Student: What is the target, and where does the binder sit on it?

Tutor: It is the small subunit of acetolactate synthase from Agathobaculum, possibly just one domain. The site spans helical surface and a neighboring loop and strand. All structures and binding effects here come from computation, not from laboratory measurement.

Student: The binder is an antibody Fv, and here are the sequences.

Target: MVLEQIMKQLAKLEEVMHVVHLEEDSSCCSELVFVKLHTPDGGVRSDIRQLCDLYGARVVDTQESEIIIELSEVPSRIDAFLDVISNFKILEMSRSGVTAIEK

Starting design: VH: EVQLQESGPSLVKPSQTLSLTCSVTGDSIRYYSLSWIRKFPGNKLEYMGYINSEDYIRYHPSLKSRISITRDTSKNQYYLQLNSVTTEDTATYYCASPNGDVWGAGTTVTVSS VL: DIVLTQSPATLSVTPGDSVSLSCRASQSVSTELHWYQQKSHESPRLLIKYASTRLSGIPSRFSGSGSGTDFTLSINSVETEDFGMYFCQQLLQFPFTFGGGTKLEIK

Computed backbone of the complex, before any changes:
Amino acid sequence: MVLEQIMKQLAKLEEVMHVVHLEEDSSCCSELVFVKLHTPDGGVRSDIRQLCDLYGARVVDTQESEIIIELSEVPSRIDAFLDVISNFKILEMSRSGVTAIEK
Amino acid sequence: EVQLQESGPSLVKPSQTLSLTCSVTGDSIRYYSLSWIRKFPGNKLEYMGYINSEDYIRYHPSLKSRISITRDTSKNQYYLQLNSVTTEDTATYYCASPNGDVWGAGTTVTVSS
Amino acid sequence: DIVLTQSPATLSVTPGDSVSLSCRASQSVSTELHWYQQKSHESPRLLIKYASTRLSGIPSRFSGSGSGTDFTLSINSVETEDFGMYFCQQLLQFPFTFGGGTKLEIK
């Protein structure tokens, strides 16, 4: 019952959802991601560190065959980072979801 | 040694759905990522999309409305679906590791009446 | 989408010649560029990753250079097994586009 009313109100606001999509340029957005990667050798570790430098991600933990990295960025940059880091063996990933505030 | 092998129909009629399977041997796909890439007649390569080990998926924008990439870890397989095909979807389809160091043998799909 | 333009489209050479194949990106891709070889009836083979790192098992006559927008694959003293198609691919920005290819053929 309550869920159906919420879905109906969201459907009425499909015009508003379109407008909200356009207003992404008028909001500050951020998302946080942690990625744990397998690092079988120093070459892979070096490649990952270079990508971190390129995207402004930081290394938050290093183990013999694993690395944990963190990136906080606008959602489009998070997606772009995930695209390139998916080239590596991802052991675990945790995303916060988008946090936004109107300008 | 990881090996990739594509399988599926070699002939599909226009407006139908193309369905391909990428079978993986030599390792579990639990922590693996996979790309689908196709090569058109005339040697033009197109990156279609990928799926990673956390089921994060990206599709080429021109295909987004009709493409689906999925996997089944219990079968160690990845799947490609391409809906509403036309003759312009005639190509050799590859599954490959995203870093490009492992490729399947490829499967040629012709879309024709 | 980042467009990769490869030139020349076809390169006709005699075995023993040294050649350079060009890949130019429509915007900077840093060093996130791979080079592939594809011979007739074969799958692509990765030769060079990240602009300049040759993969294990790739002959030392292959080398890559460049960053940003201009990249070069060099083949020192071409051998008969080197004839085929060569593609570049950028891996900085999705979709990870390929160049149109350079066909290396015997003169």

How do we name residues?

Tutor: HC and LC mark the heavy and light chains, each numbered sequentially. Residues without either label belong to the target.

Student: The first round puts proline in place of HC Tyr50 and isoleucine in place of LC Glu32. What happens?

Tutor: The pair is predicted to bind worse. HC Tyr50 hydrogen-bonds to Asp83 and rests against Asp83 and Ser86, whereas proline makes no consistent contact. HC Tyr56 also loses its hydrogen bond to Asp79. The isoleucine fits more closely against Leu51, but we cannot separate the two changes' effects.

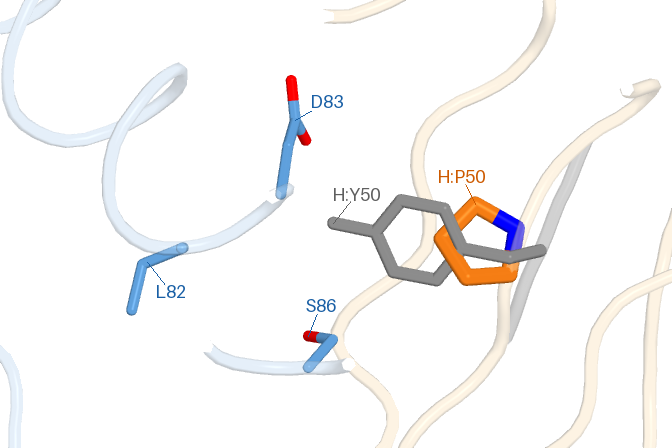
Proline in place of HC Tyr50 near Asp83 and Ser86, with the old side chain gray, the new one orange and target residues blue. Only one of the repeated predictions is pictured each time, with dashes for its possible hydrogen bonds; the text counts only contacts that most of the models share.

Student: What about lysine in place of HC Tyr50?

Tutor: That is a much poorer predicted binder. Lysine hydrogen-bonds to Ser86 and the Asp83 backbone, but the ring's packing disappears, as do the HC Asn52 bond to Ser86 and the HC Glu54 contact with Glu92. Polar contacts apparently cannot replace the ring.

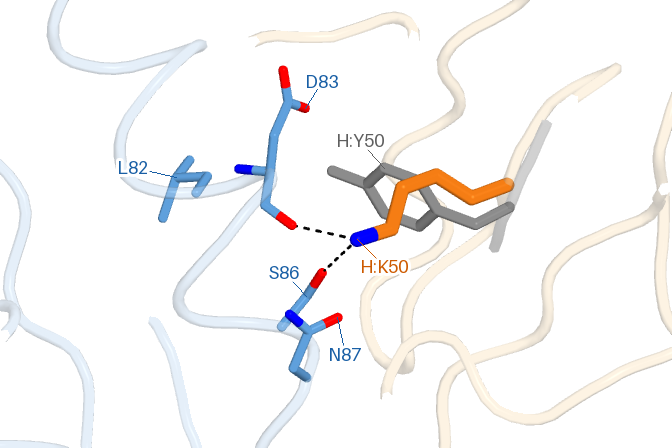
Lysine in place of HC Tyr50, with Asp83, Ser86 and Asn87.

Student: And phenylalanine in place of LC Tyr50, with proline in place of LC Phe96?

Tutor: Together they underperform badly in silico. The original rings touch Asp47, and Asp83 and Val84, respectively. The variant has no reliable modelled placement, so its contacts are unknown and neither change can be singled out.

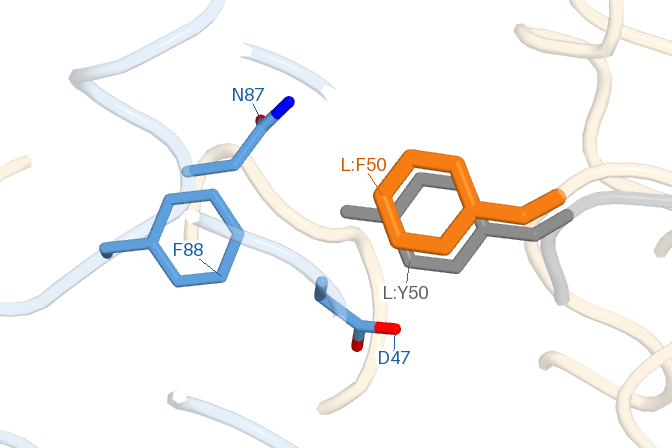
Phenylalanine in place of LC Tyr50, with Asp47, Asn87 and Phe88.

Student: How does aspartate in place of HC Tyr31 fare?

Tutor: It is predicted to be strongly deleterious. Tyrosine lies against Lys89 and Leu91, and a short, charged side chain may cover that greasy surface poorly. The variant's position is too uncertain to confirm this.

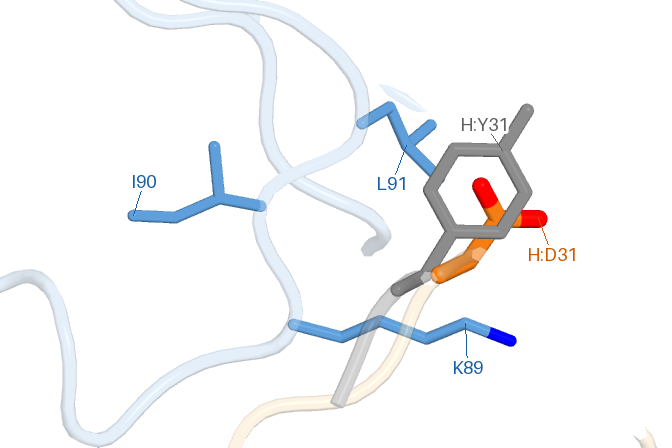
Aspartate in place of HC Tyr31, with Lys89, Ile90 and Leu91.

Student: Valine in place of LC Leu92?

Tutor: It is predicted to bind far worse. Leucine nestles against Tyr55 and hydrogen-bonds to it through its own backbone. Valine is shorter and branches nearer the backbone, which might disturb the fit, though no trustworthy arrangement emerges.

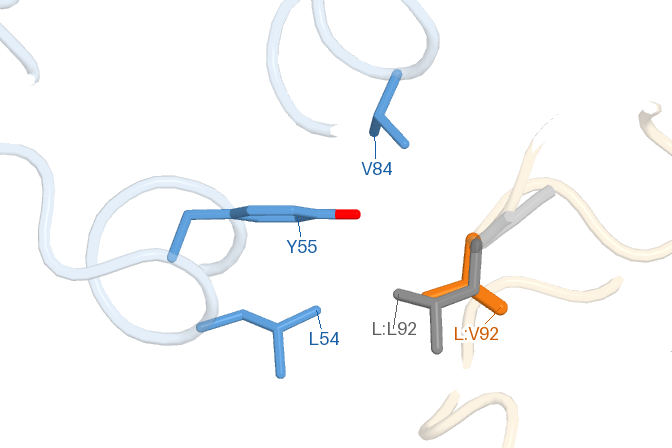
Valine in place of LC Leu92, with Leu54, Tyr55 and Val84.

Student: What does proline in place of HC Arg58 do?

Tutor: It is predicted to destabilize the complex severely. Arginine lies against Asp83 and forms a salt bridge with it. Proline has no charge to offer and could distort the backbone, but how this variant docks is unresolved.

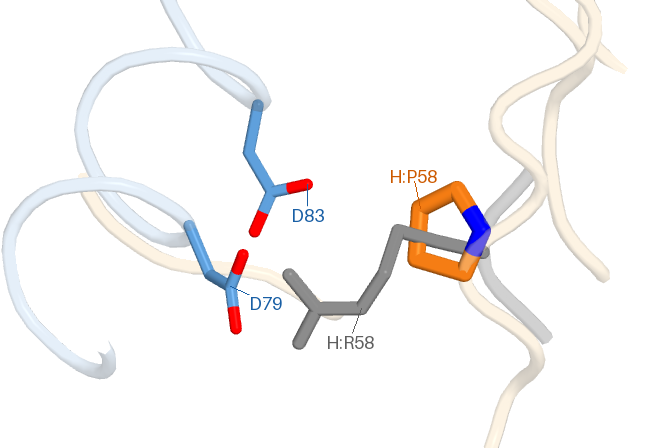
Proline in place of HC Arg58, laid onto the earlier design's pose, with Asp79 and Asp83.

Student: And glutamine in place of HC Tyr50?

Tutor: It is a far poorer predicted binder, with no dependable binding geometry. Glutamine can form hydrogen bonds, but presumably lacks the flat face that tyrosine presents to Asp83 and Ser86. The starting design remains the running best.

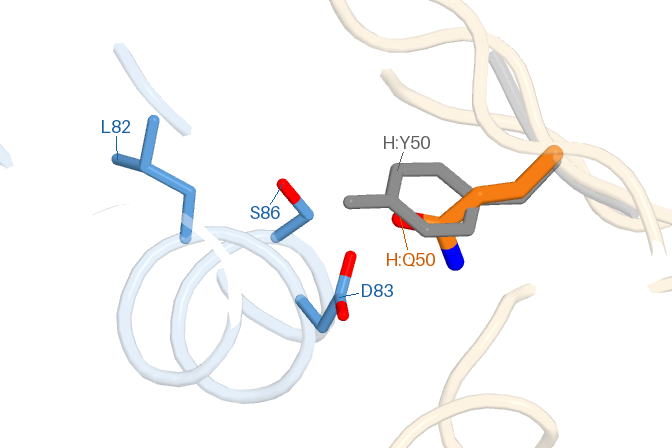
Glutamine in place of HC Tyr50, laid onto the earlier design's pose, with Asp83 and Ser86.

Student: What about lysine in place of HC Arg58?

Tutor: This outperforms the start in silico and becomes the running best. Lysine keeps both the packing and the salt bridge with Asp83, while HC Glu54 loses touch with Glu92. A positive charge seems to suit this spot, but the contacts do not explain lysine's advantage.

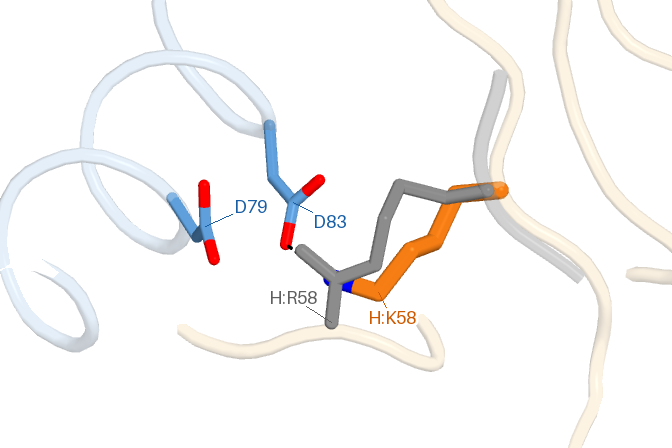
Lysine in place of HC Arg58, with Asp79 and Asp83.

Student: On that design, how about isoleucine in place of HC Tyr31?

Tutor: It is predicted to bind worse, so tyrosine stays. Both side chains meet Leu91, leaving no obvious cause. Given the aspartate result, the broad ring may offer something that a smaller hydrophobic group only partly supplies.

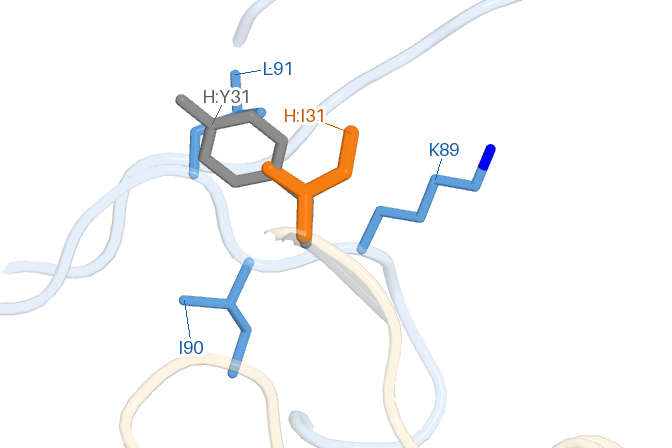
Isoleucine in place of HC Tyr31, with Lys89, Ile90 and Leu91.

Student: Valine in place of LC Leu91?

Tutor: The change is predicted to be neutral and is not kept. Leucine only grazes Val84 and Asn87, and valine grazes just Val84, so there is probably little to lose.

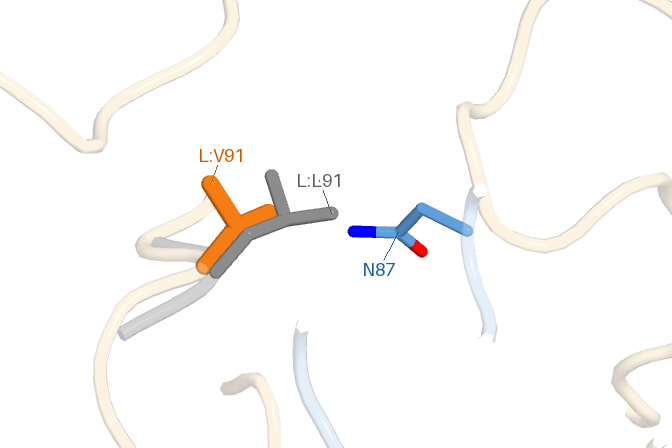
Valine in place of LC Leu91, with Asn87.

Student: What happens with phenylalanine in place of HC Tyr50?

Tutor: It is a better predicted binder and the new running best. The ring still covers Asp83 and Ser86, although the hydrogen bond to Asp83 goes with the hydroxyl. HC Tyr56 now packs against Asp83 and hydrogen-bonds to it and to the Asp79 backbone. The ring appears to be what matters, with a neighbor taking over the polar role.

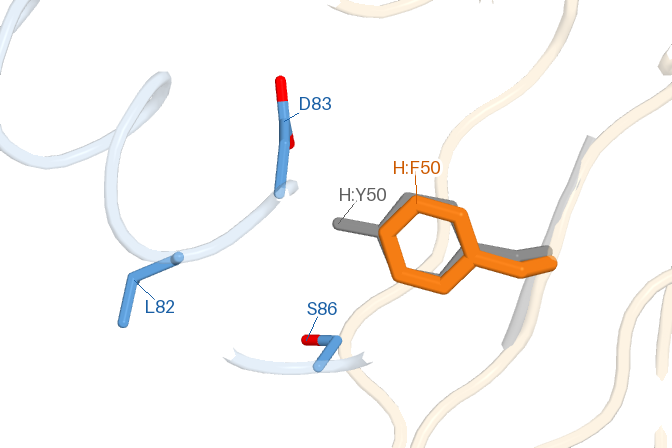
Phenylalanine in place of HC Tyr50, with Leu82, Asp83 and Ser86.

Student: And valine in place of LC Phe96?

Tutor: That is predicted to destabilize the complex greatly. Phenylalanine reaches Asp83 and Val84, while valine makes no lasting contact, and HC Tyr56 stops packing against Asp83. Valine is probably too short to fill the space.

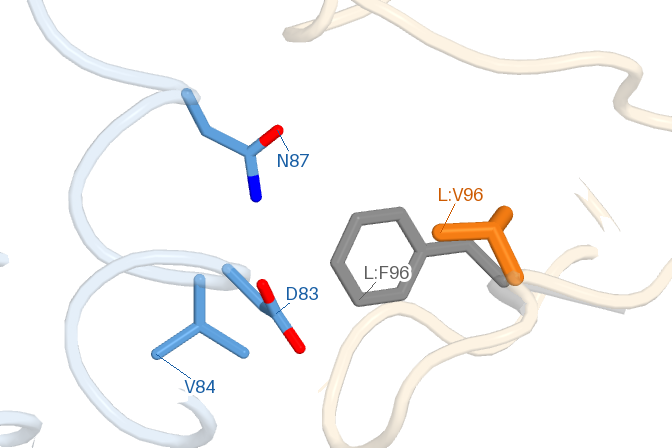
Valine in place of LC Phe96, with Asp83, Val84 and Asn87.

Student: Suppose a round puts leucine in place of HC Phe50 and phenylalanine in place of HC Tyr56?

Tutor: The combination is predicted to bind much worse. Leucine merely brushes Asp83 and Ser86. HC Phe56 still sits against Leu82 and Asp83, but cannot make tyrosine's hydrogen bonds. New contacts, from HC Asn52 to Ile90 and from LC Glu32 to Gln50 and Leu54, fail to compensate. Either change, or both, could be responsible.

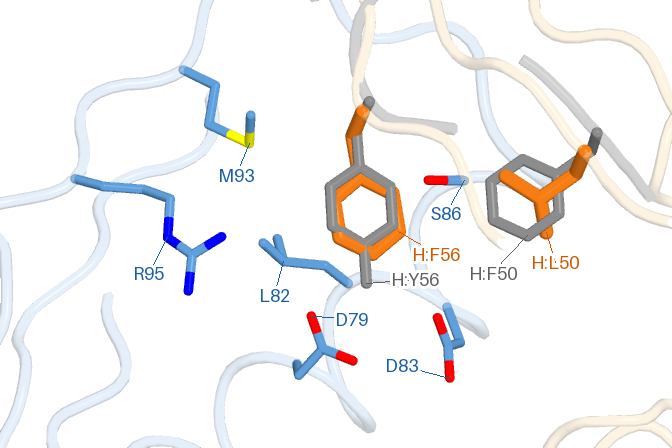
Leucine in place of HC Phe50 and phenylalanine in place of HC Tyr56, with Asp79, Leu82, Asp83 and Ser86.

Student: Phenylalanine in place of LC Leu92?

Tutor: It performs about equally in silico, and leucine stays. In the running best, leucine touches Leu54 and its backbone bonds to Tyr55, while phenylalanine only skims Tyr55 and Val84. Those contacts therefore look dispensable, and their loss alone would not explain the valine result.

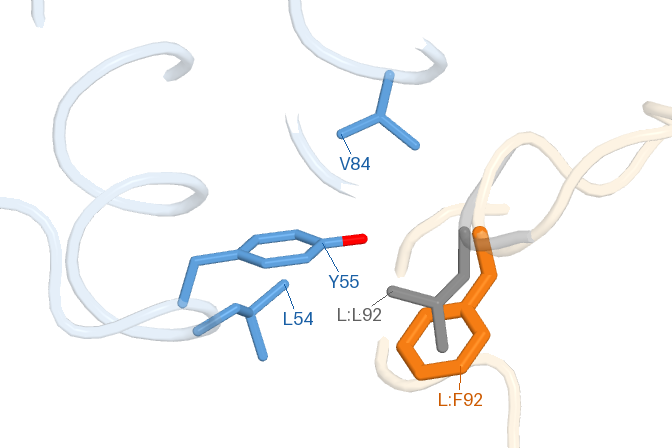
Phenylalanine in place of LC Leu92, with Leu54, Tyr55 and Val84.

Student: What about arginine in place of LC Tyr50?

Tutor: It is predicted to be neutral, so the running best stands. Arginine preserves the contact with Asp47 and adds a salt bridge. LC Lys49 already pairs with that aspartate, which may be why another charge adds little.

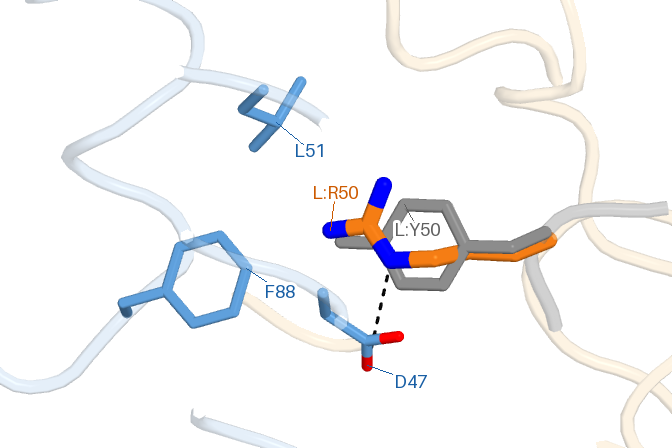
Arginine in place of LC Tyr50, with Asp47, Leu51 and Phe88.

Student: And glycine in place of HC Pro98, with histidine in place of LC Leu91?

Tutor: The pair is predicted to be beneficial and is kept. Glycine gives up most of proline's contact with Asn87, but histidine presses against Val84 and Asn87, which leucine hardly reaches. HC Asn99 gains a backbone-to-backbone hydrogen bond with Asn87, and LC Glu32 meets Leu54, while HC Tyr31 loses contact with Lys89. Glycine may free the loop as histidine fills a gap, but neither can take the credit alone.

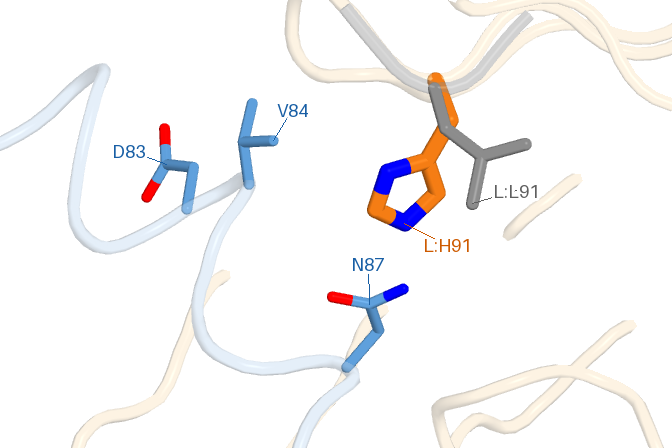
Histidine in place of LC Leu91, with Asp83, Val84 and Asn87.

Student: Which design is best overall?

Tutor: That one, carrying HC Phe50, HC Lys58, HC Gly98 and LC His91. It is predicted to bind far better than the start, with a confidently modelled interface.

Final design: VH: EVQLQESGPSLVKPSQTLSLTCSVTGDSIRYYSLSWIRKFPGNKLEYMGFINSEDYIKYHPSLKSRISITRDTSKNQYYLQLNSVTTEDTATYYCASGNGDVWGAGTTVTVSS VL: DIVLTQSPATLSVTPGDSVSLSCRASQSVSTELHWYQQKSHESPRLLIKYASTRLSGIPSRFSGSGSGTDFTLSINSVETEDFGMYFCQQHLQFPFTFGGGTKLEIK

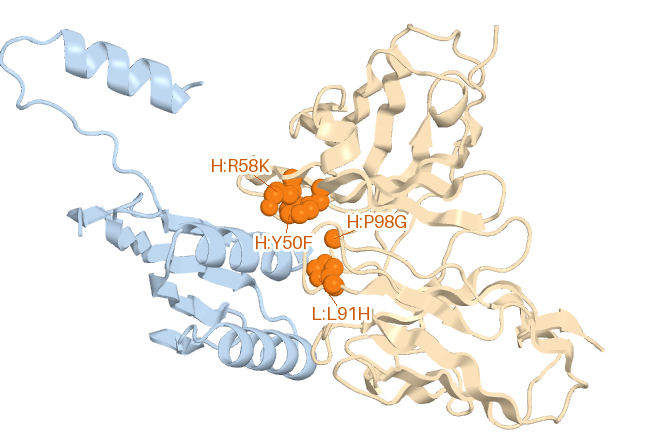
The whole final complex, with the target pale blue, the binder pale orange and side chains that differ from the start as orange spheres.

Student: So what does this target want from a binder?

Tutor: The predictions favor surrounding Asp83 and its neighbors with aromatic rings and a positive charge: phenylalanine at HC 50 and LC 96, and lysine at HC 58, with HC Tyr56 supplying hydrogen bonds. They prefer tyrosine at HC 31 against Leu91, and glycine at HC 98 combined with histidine at LC 91 near Asn87. LC 50 accepts tyrosine or arginine, and LC 92 leucine or phenylalanine.

They argue against nonaromatic residues at HC 50, smaller side chains at HC 31 or LC 96, proline at HC 58 and valine at LC 92. At this site, a new hydrogen bond or salt bridge does not by itself ensure better predicted binding.